The target is a bacterial HEAT repeat domain-containing protein.

Target sequence, which may cover a single domain: MMQASRNNLWLSKLTKIDLYQLIEEVKAGNSDAIAKATLFVAHESFGLWHNRARAKLCRHFKNHPPARENCDQMIDAVIQRLIDGRFSEQFIDQLSMAIRLDPKRMHAAAIAALTSEKAYVRRYAEQVIHILNSSSKAQLH

Starting nanobody (VHH), numbered sequentially along the chain: QLQLVESGGGLVQAGGSMRLSCAASRNTDDDVMGWHRQAPGKQRELVAKIIEKYTAYADSVKGRFTISRDNTKNTVYLQMNSLKVEDTAVYYCAAVNTENRPRYWGQGTQVTVSS

This is the structural model for those sequences.
Amino acid sequence: MMQASRNNLWLSKLTKIDLYQLIEEVKAGNSDAIAKATLFVAHESFGLWHNRARAKLCRHFKNHPPARENCDQMIDAVIQRLIDGRFSEQFIDQLSMAIRLDPKRMHAAAIAALTSEKAYVRRYAEQVIHILNSSSKAQLH
Amino acid sequence: QLQLVESGGGLVQAGGSMRLSCAASRNTDDDVMGWHRQAPGKQRELVAKIIEKYTAYADSVKGRFTISRDNTKNTVYLQMNSLKVEDTAVYYCAAVNTENRPRYWGQGTQVTVSS
């Protein structure tokens, strides 16, 4: 996994305008934009509006999932962020996407995160379990 | 029921390396597997955990220790490099089932790091 460092330098240079355009192209179904957005969601980047853009993309992918390979890449990143405690504000939209796309894997990840030494990680893990329980209860009716 | 048996502990000089093994009595694919340690007079603490391909480490061992799994042998490993005297402890293998959350412990293996 290979070209990650060099290929990802551009992520931190994305401006608000770039991210707005990326989101619109993803909504239009542009395959190159979906691949680019997958990398943006799955990798670390810092900048004005980055957390908000990531949240917006995750909300979109929750309801319009891309190909399974893209989903797995994003879900893997979300899981690792959760169990490491490497996340910031608006992480809940990433979790909501991952829960919708792979609830079984997210349940196992939340159980793993409950063993964290970090209280805030345990709180997010409990929130994942709460969401999963609510979805299961809703499905019974 | 799950039985866990640790092996590989012993005496090692500071700066050295050691590999611990934890053999499980059944497949543990659906368990959070981990290593904990307890130094004399201290509380047991998490060292590392693994679920599927995802791993996490205590800050004190990050970069020096690696947890791994061999699913064909139902075995979890802890590779310990750049060992320090403060790593001296009894190391316990642990498992938490993700379905119903019972926790299982091994008997422990002593690791002693001499200066």

All structures and binding effects described here are computed predictions, not measurements.

The first variant, R101G, removes the side chain of the binder's Arg101, a CDR3 residue that lies against the target's Ile111. It ranks lower than the start, which remains the working design. No reliable binding arrangement emerges; losing the contact and loosening the loop could both contribute.

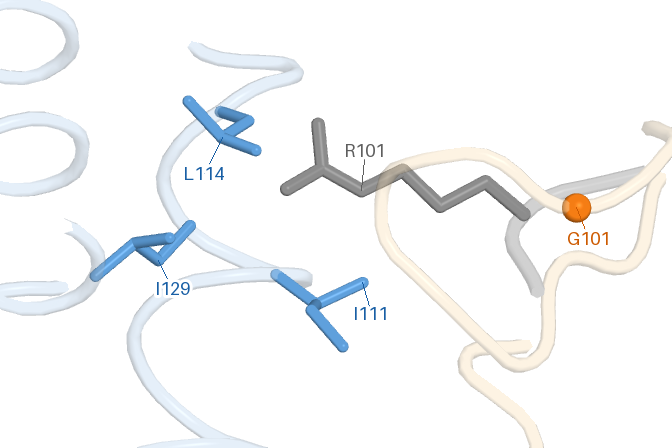
R101G beside target Ile111, Leu114 and Ile129, with the old side chain in gray, the new residue in orange and the target's residues in blue. The close-ups each come from a single predicted structure, whose polar contacts are dashed; the discussion ignores those that don't recur across predictions.

R101Y replaces the same arginine, and its contact with target Ile111, with an aromatic ring. The result is a poorer predicted binder, and Arg101 stays. The tyrosine's contacts are uncertain, but bulk alone apparently cannot stand in for arginine's flexible, charged chain.

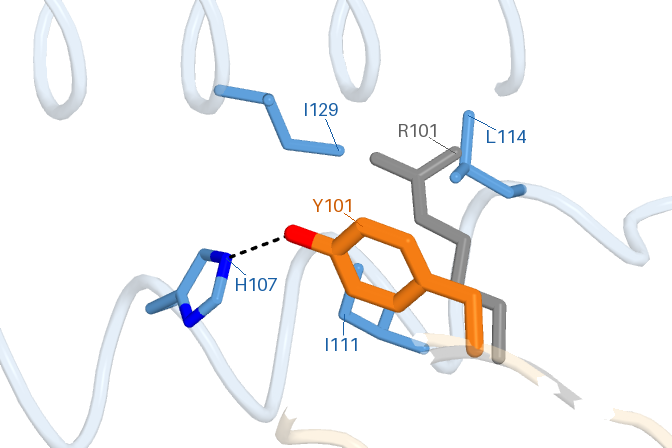
R101Y with target His107, Ile111, Leu114 and Ile129.

Y54R alters CDR2, where Tyr54 hydrogen-bonds to the target's Asp76 and Arg105 and rests against its Asp76, Ile79 and Ile83. This change is expected to reduce affinity sharply and is dropped. The variant cannot be placed with confidence. Arginine probably covers the isoleucines less well than a ring does, and it would bring positive charge close to target Arg105.

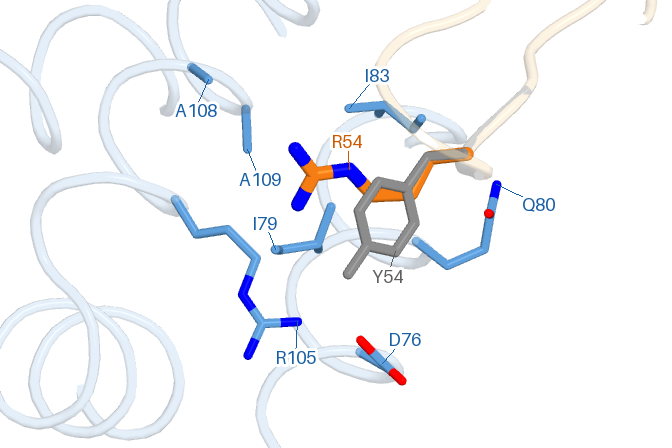
Y54R laid onto the working design's pose, among target Asp76, Ile79, Ile83 and Arg105.

R101I puts a branched hydrocarbon where Arg101 meets target Ile111. The change is expected to hurt, so the arginine is retained. Although two isoleucines can pack well together, no dependable complex is predicted, which suggests that this position needs arginine's reach or charge.

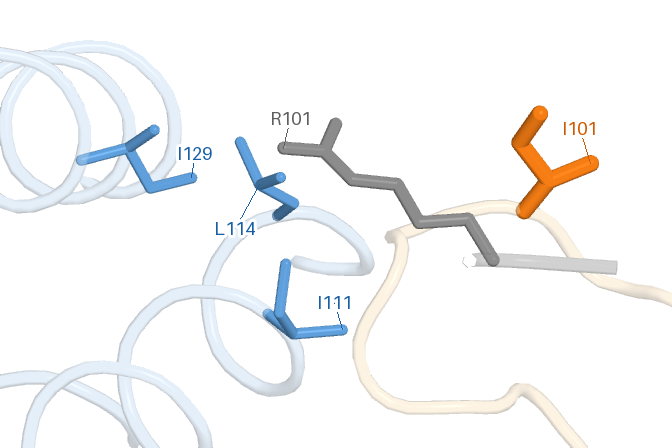
R101I overlaid on the working design's pose, near target Ile111, Leu114 and Ile129.

E52D+T98V+R101G changes three binder residues: Glu52, which grazes target Arg105; Thr98, which sits against target Ala108 and Ile111; and Arg101, also against Ile111. The combination ranks far lower and is set aside. Its binding geometry is unresolved. R101G is unfavorable alone and may explain part of the drop, but the effects of the other two changes cannot be separated.

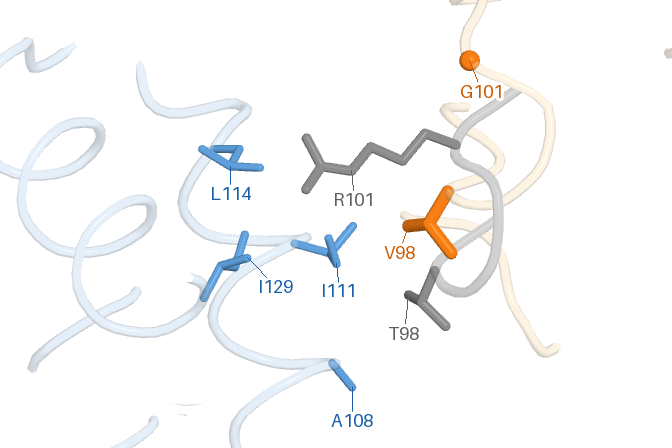
The T98V and R101G changes with target Ala108, Ile111, Leu114 and Ile129.

T98K swaps the small threonine that touches target Ala108 and Ile111 for a long, positively charged residue. This variant is a poorer predicted binder, leaving the start as the working design. There is no trustworthy model of its contacts, though a charged chain is plausibly a poor match for so nonpolar a patch.

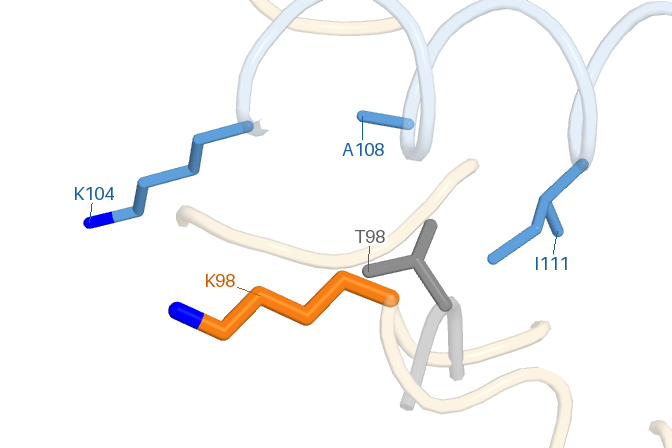
T98K with target Lys104, Ala108 and Ile111.

Y54F keeps the ring of Tyr54 and removes its hydroxyl; the tyrosine has hydrogen bonds to target Asp76 and Arg105. The modelled interface improves, and this variant becomes the working design. Phe54 lies against target Asp76, Ile79 and Gln80. Elsewhere, binder Glu52 gains a salt bridge to target Arg105 and binder Val96 meets target Ile111, while the backbone of binder Thr55 loses its hydrogen bond to target Gln80. The ring therefore seems to matter more than the hydroxyl, whose bonds may not repay the cost of taking it out of water.

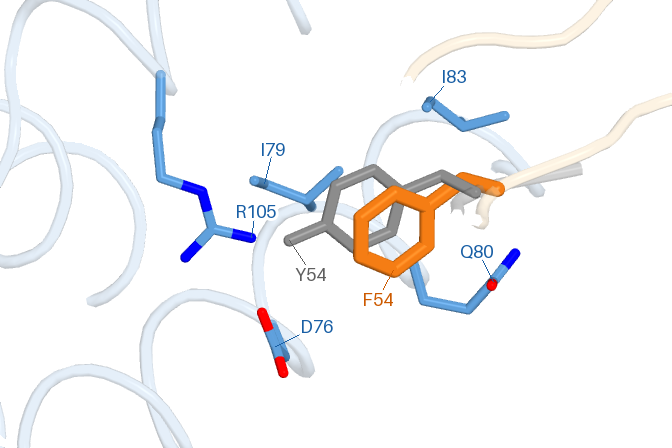
Y54F with target Asp76, Ile79, Gln80, Ile83 and Arg105.

F54L exchanges that ring, now against target Asp76, Ile79 and Gln80, for a smaller aliphatic side chain. Predicted binding is far poorer, and Phe54 is kept. With leucine the binder has no well-defined placement. Hydrophobicity alone appears insufficient here, perhaps because a broad, flat face fits this helix better.

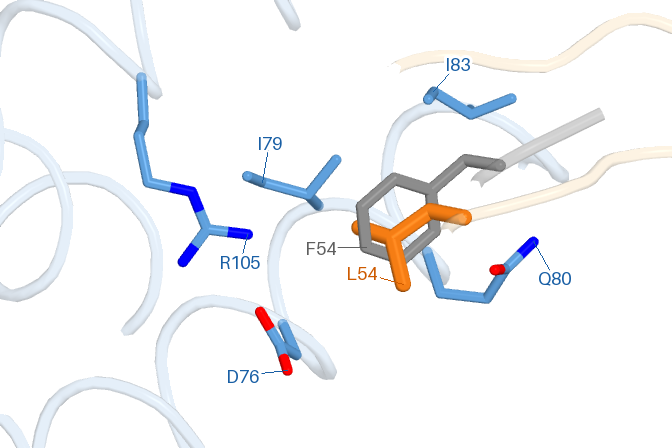
F54L beside target Asp76, Ile79, Gln80 and Ile83.

F54T offers the same target residues, Asp76, Ile79 and Gln80, a short side chain with a hydroxyl. It ranks far below the working design and is not adopted. The complex is too uncertain to read, but threonine is probably too small to span the surface that the ring covers.

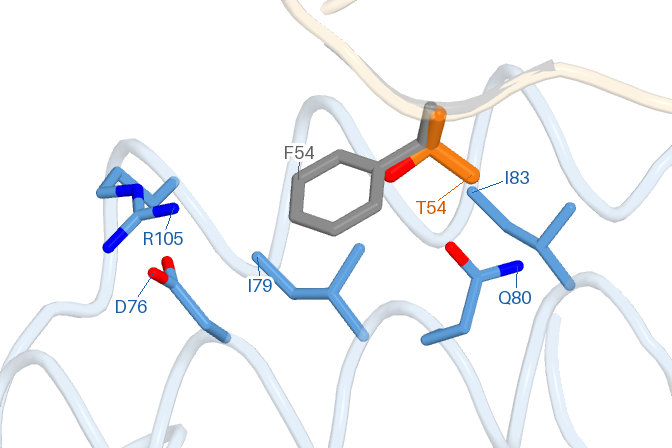
F54T laid onto the working design's pose, facing target Asp76, Ile79, Gln80 and Ile83.

I51L moves the branch point of a CDR2 side chain that contacts target Ala108 and Ala112. The change is expected to enhance affinity and is carried forward. Leu51 keeps both alanines and also reaches target Ile83. Binder Ala56 now touches Ile83 too, and the Thr55 backbone regains its hydrogen bond to target Gln80. Since the two side chains are the same size, the gain likely comes from shape, which may let CDR2 settle more closely.

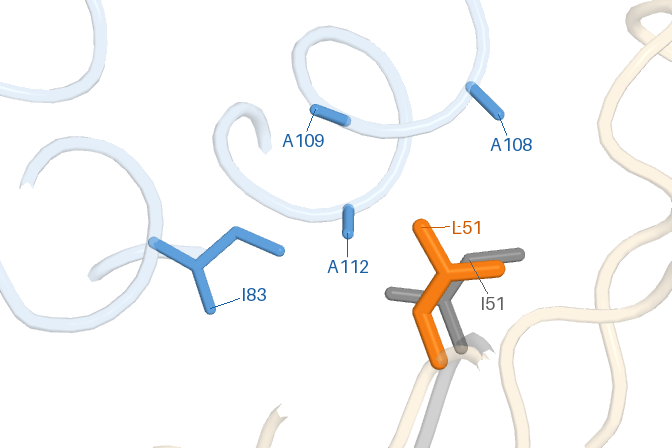
I51L with target Ile83, Ala108, Ala109 and Ala112.

In A58R, a CDR2 alanine that only brushes the target's loop residue Glu117 becomes arginine. This is a better predicted binder and takes over as the working design. Arg58 forms a salt bridge with Glu117, and another appears between binder Lys62 and target Asp84. The longer, positive side chain presumably makes use of a charge that alanine cannot pair with.

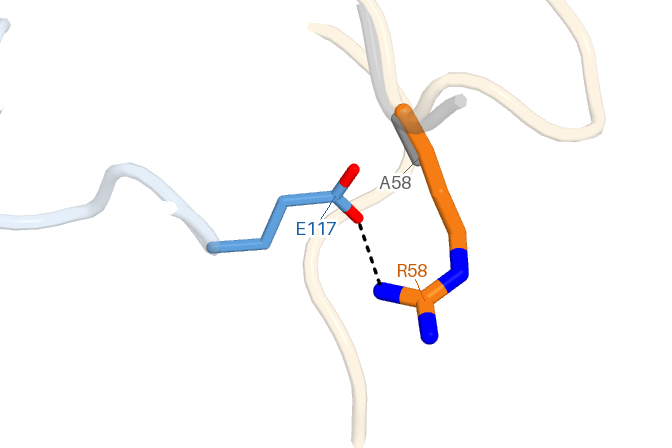
A58R and target Glu117.

F54N places a small polar amide where Phe54 meets target Asp76, Ile79 and Gln80. The change is expected to hurt badly, so the phenylalanine stays. No convincing bound arrangement is found. Asparagine could in principle hydrogen-bond here, but that seems no substitute for aromatic packing.

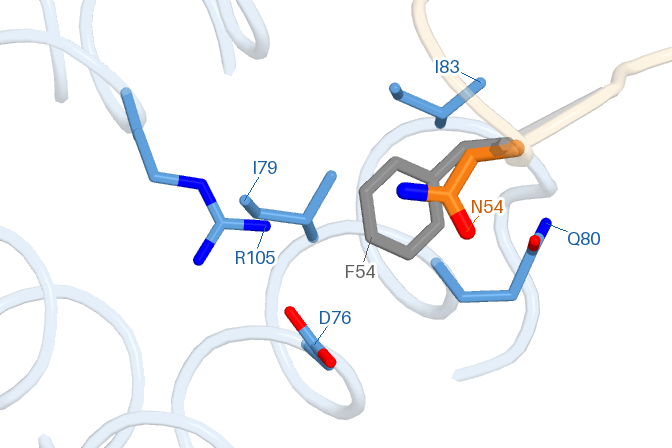
F54N superposed on the working design's pose, with target Asp76, Ile79, Gln80 and Arg105.

T98P introduces proline at Thr98, which in the working design touches target Ala108 and Ile111 and makes a backbone hydrogen bond to target His107. The variant ranks about level, and the working design is unchanged. Pro98 keeps the nonpolar contacts but lacks the hydrogen bond. Compact packing may be the main requirement here, or a stiffer loop may offset the lost bond.

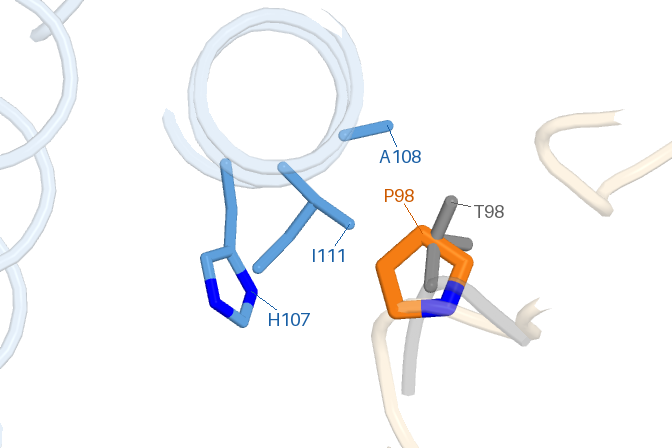
T98P with target His107, Ala108 and Ile111.

R58K substitutes lysine for the arginine that pairs with target Glu117. It is expected to reduce affinity, and Arg58 is retained. Lys58 still forms the salt bridge, so the contacts do not explain the difference. One possibility is that arginine's broad guanidinium group engages the carboxylate with better geometry.

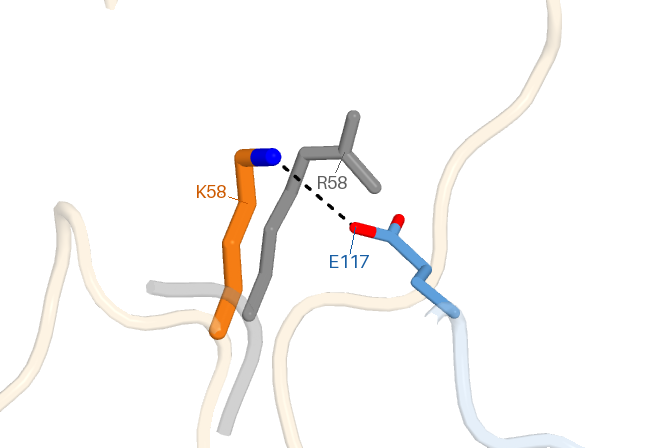
R58K and target Glu117.

V32Y puts a large aromatic residue in CDR1, where Val32 nestles against target Ile111 and Ala112. The variant is a much poorer predicted binder and is discarded. Its position on the target is uncertain. A likely cause is crowding, since tyrosine in a space suited to valine could hold the binder away from the helix.

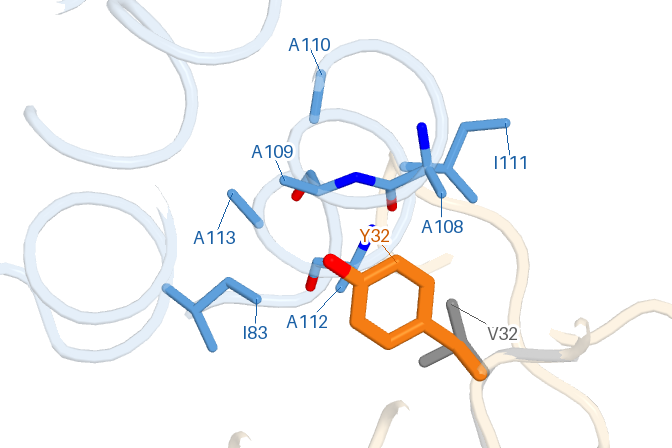
V32Y laid onto the working design's pose, near target Ile83, Ala108, Ile111 and Ala112.

N97Y changes Asn97, a CDR3 residue with no persistent contact to the target. The modelled interface deteriorates markedly, and the asparagine stays. Tyr97 only skims target Ile111, while binder Leu51 loses target Ile83 and Ala112 and the Thr55 backbone loses its bond to target Gln80. The bulky ring may reshape CDR3 or tilt the binder, which would explain why the losses fall in another loop.

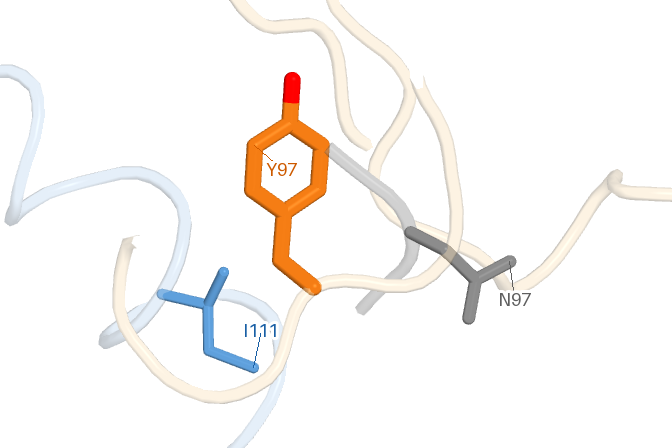
N97Y next to target Ile111.

E52D+T98V+P102E spans two binder loops. Glu52 has a salt bridge to target Arg105, Thr98 touches target Ala108 and Ile111 and bonds through its backbone to target His107, and Pro102 makes no lasting contact. Together the changes are expected to help, and all three enter the working design. Val98 keeps the packing without the His107 bond, and neither Asp52 nor Glu102 engages the target steadily. Packing is also lost between binder Leu46 and target Thr115, binder Lys49 and target Ala112, and binder Leu51 and target Ile83. These contacts do not account for the gain, and no single change can be credited. The result does show that E52D+T98V, seen earlier with R101G, can be tolerated in a different setting.

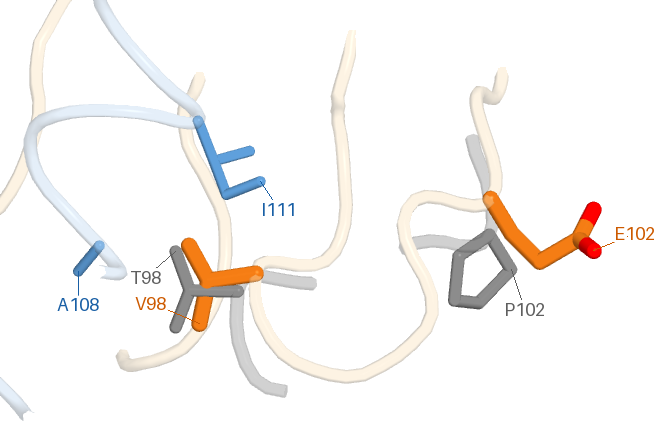
The T98V and P102E changes with target Ala108 and Ile111.

K49F replaces Lys49 in CDR2, which hydrogen-bonds to target Thr115 and to the backbone of target Ala112. Predicted binding is essentially unchanged, so the lysine is kept. The binder nevertheless shifts, bringing Phe49 against target Ile79, Ile83, Ala108, Ala109 and Ala112. Binder His36 meets target Thr115, and binder Arg44 hydrogen-bonds to the Thr115 backbone and, through its own backbone, to target Glu117. In exchange, binder Leu51 leaves target Ala112, and binder Lys53 and Phe54 lose their salt bridge and packing, respectively, with target Asp76. The gains and losses appear to cancel.

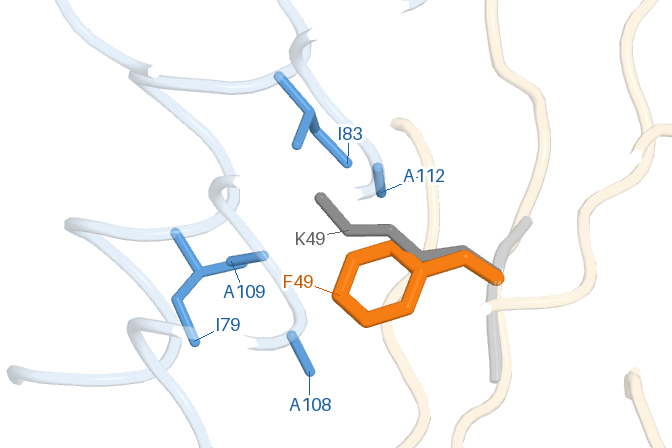
K49F with the old binder laid onto the new pose, among target Ile79, Ile83, Ala108, Ala109 and Ala112.

The best design overall carries I51L+E52D+Y54F+A58R+T98V+P102E. It ranks far higher than the start, and its interface is predicted with confidence.

Final sequence: QLQLVESGGGLVQAGGSMRLSCAASRNTDDDVMGWHRQAPGKQRELVAKILDKFTAYRDSVKGRFTISRDNTKNTVYLQMNSLKVEDTAVYYCAAVNVENRERYWGQGTQVTVSS

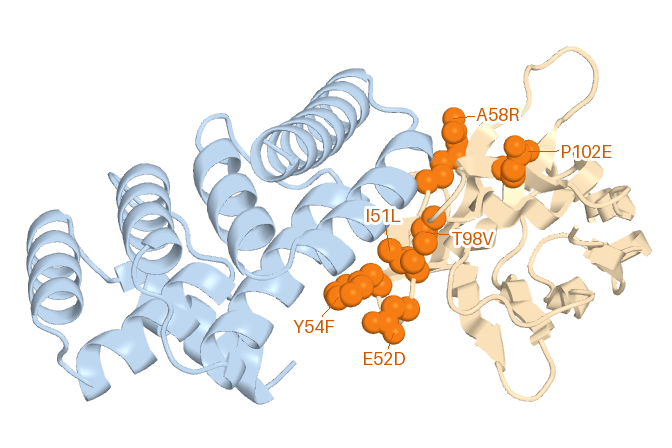
The whole final complex, with the target in pale blue, the binder in pale orange and the side chains that differ from the start as orange spheres.

The predictions favor a binder that covers the target's nonpolar helical surface, formed by Ile79, Ile83, Ala108, Ile111 and Ala112, with side chains of closely matched shape. On the binder, that means an aromatic ring at position 54, with phenylalanine ahead of tyrosine, and leucine rather than isoleucine at 51. Compact residues suit the contacts around target Ile111: valine at 32, and threonine, proline or valine at 98, the last tried only alongside other changes. Arginine outranks glycine, tyrosine and isoleucine at 101.

Polar contacts surround this patch. Binder Arg58 pairs with target Glu117 and is preferred to lysine or alanine, binder Lys53 pairs with target Asp76, and the backbone of binder Thr55 bonds to target Gln80. Binder Lys49 bonds to target Ala112 and Thr115, although phenylalanine does about as well in a shifted pose. The predictions argue against nonaromatic residues at 54, lysine at 98, replacing Arg101, and a ring as bulky as tyrosine at 32 or 97.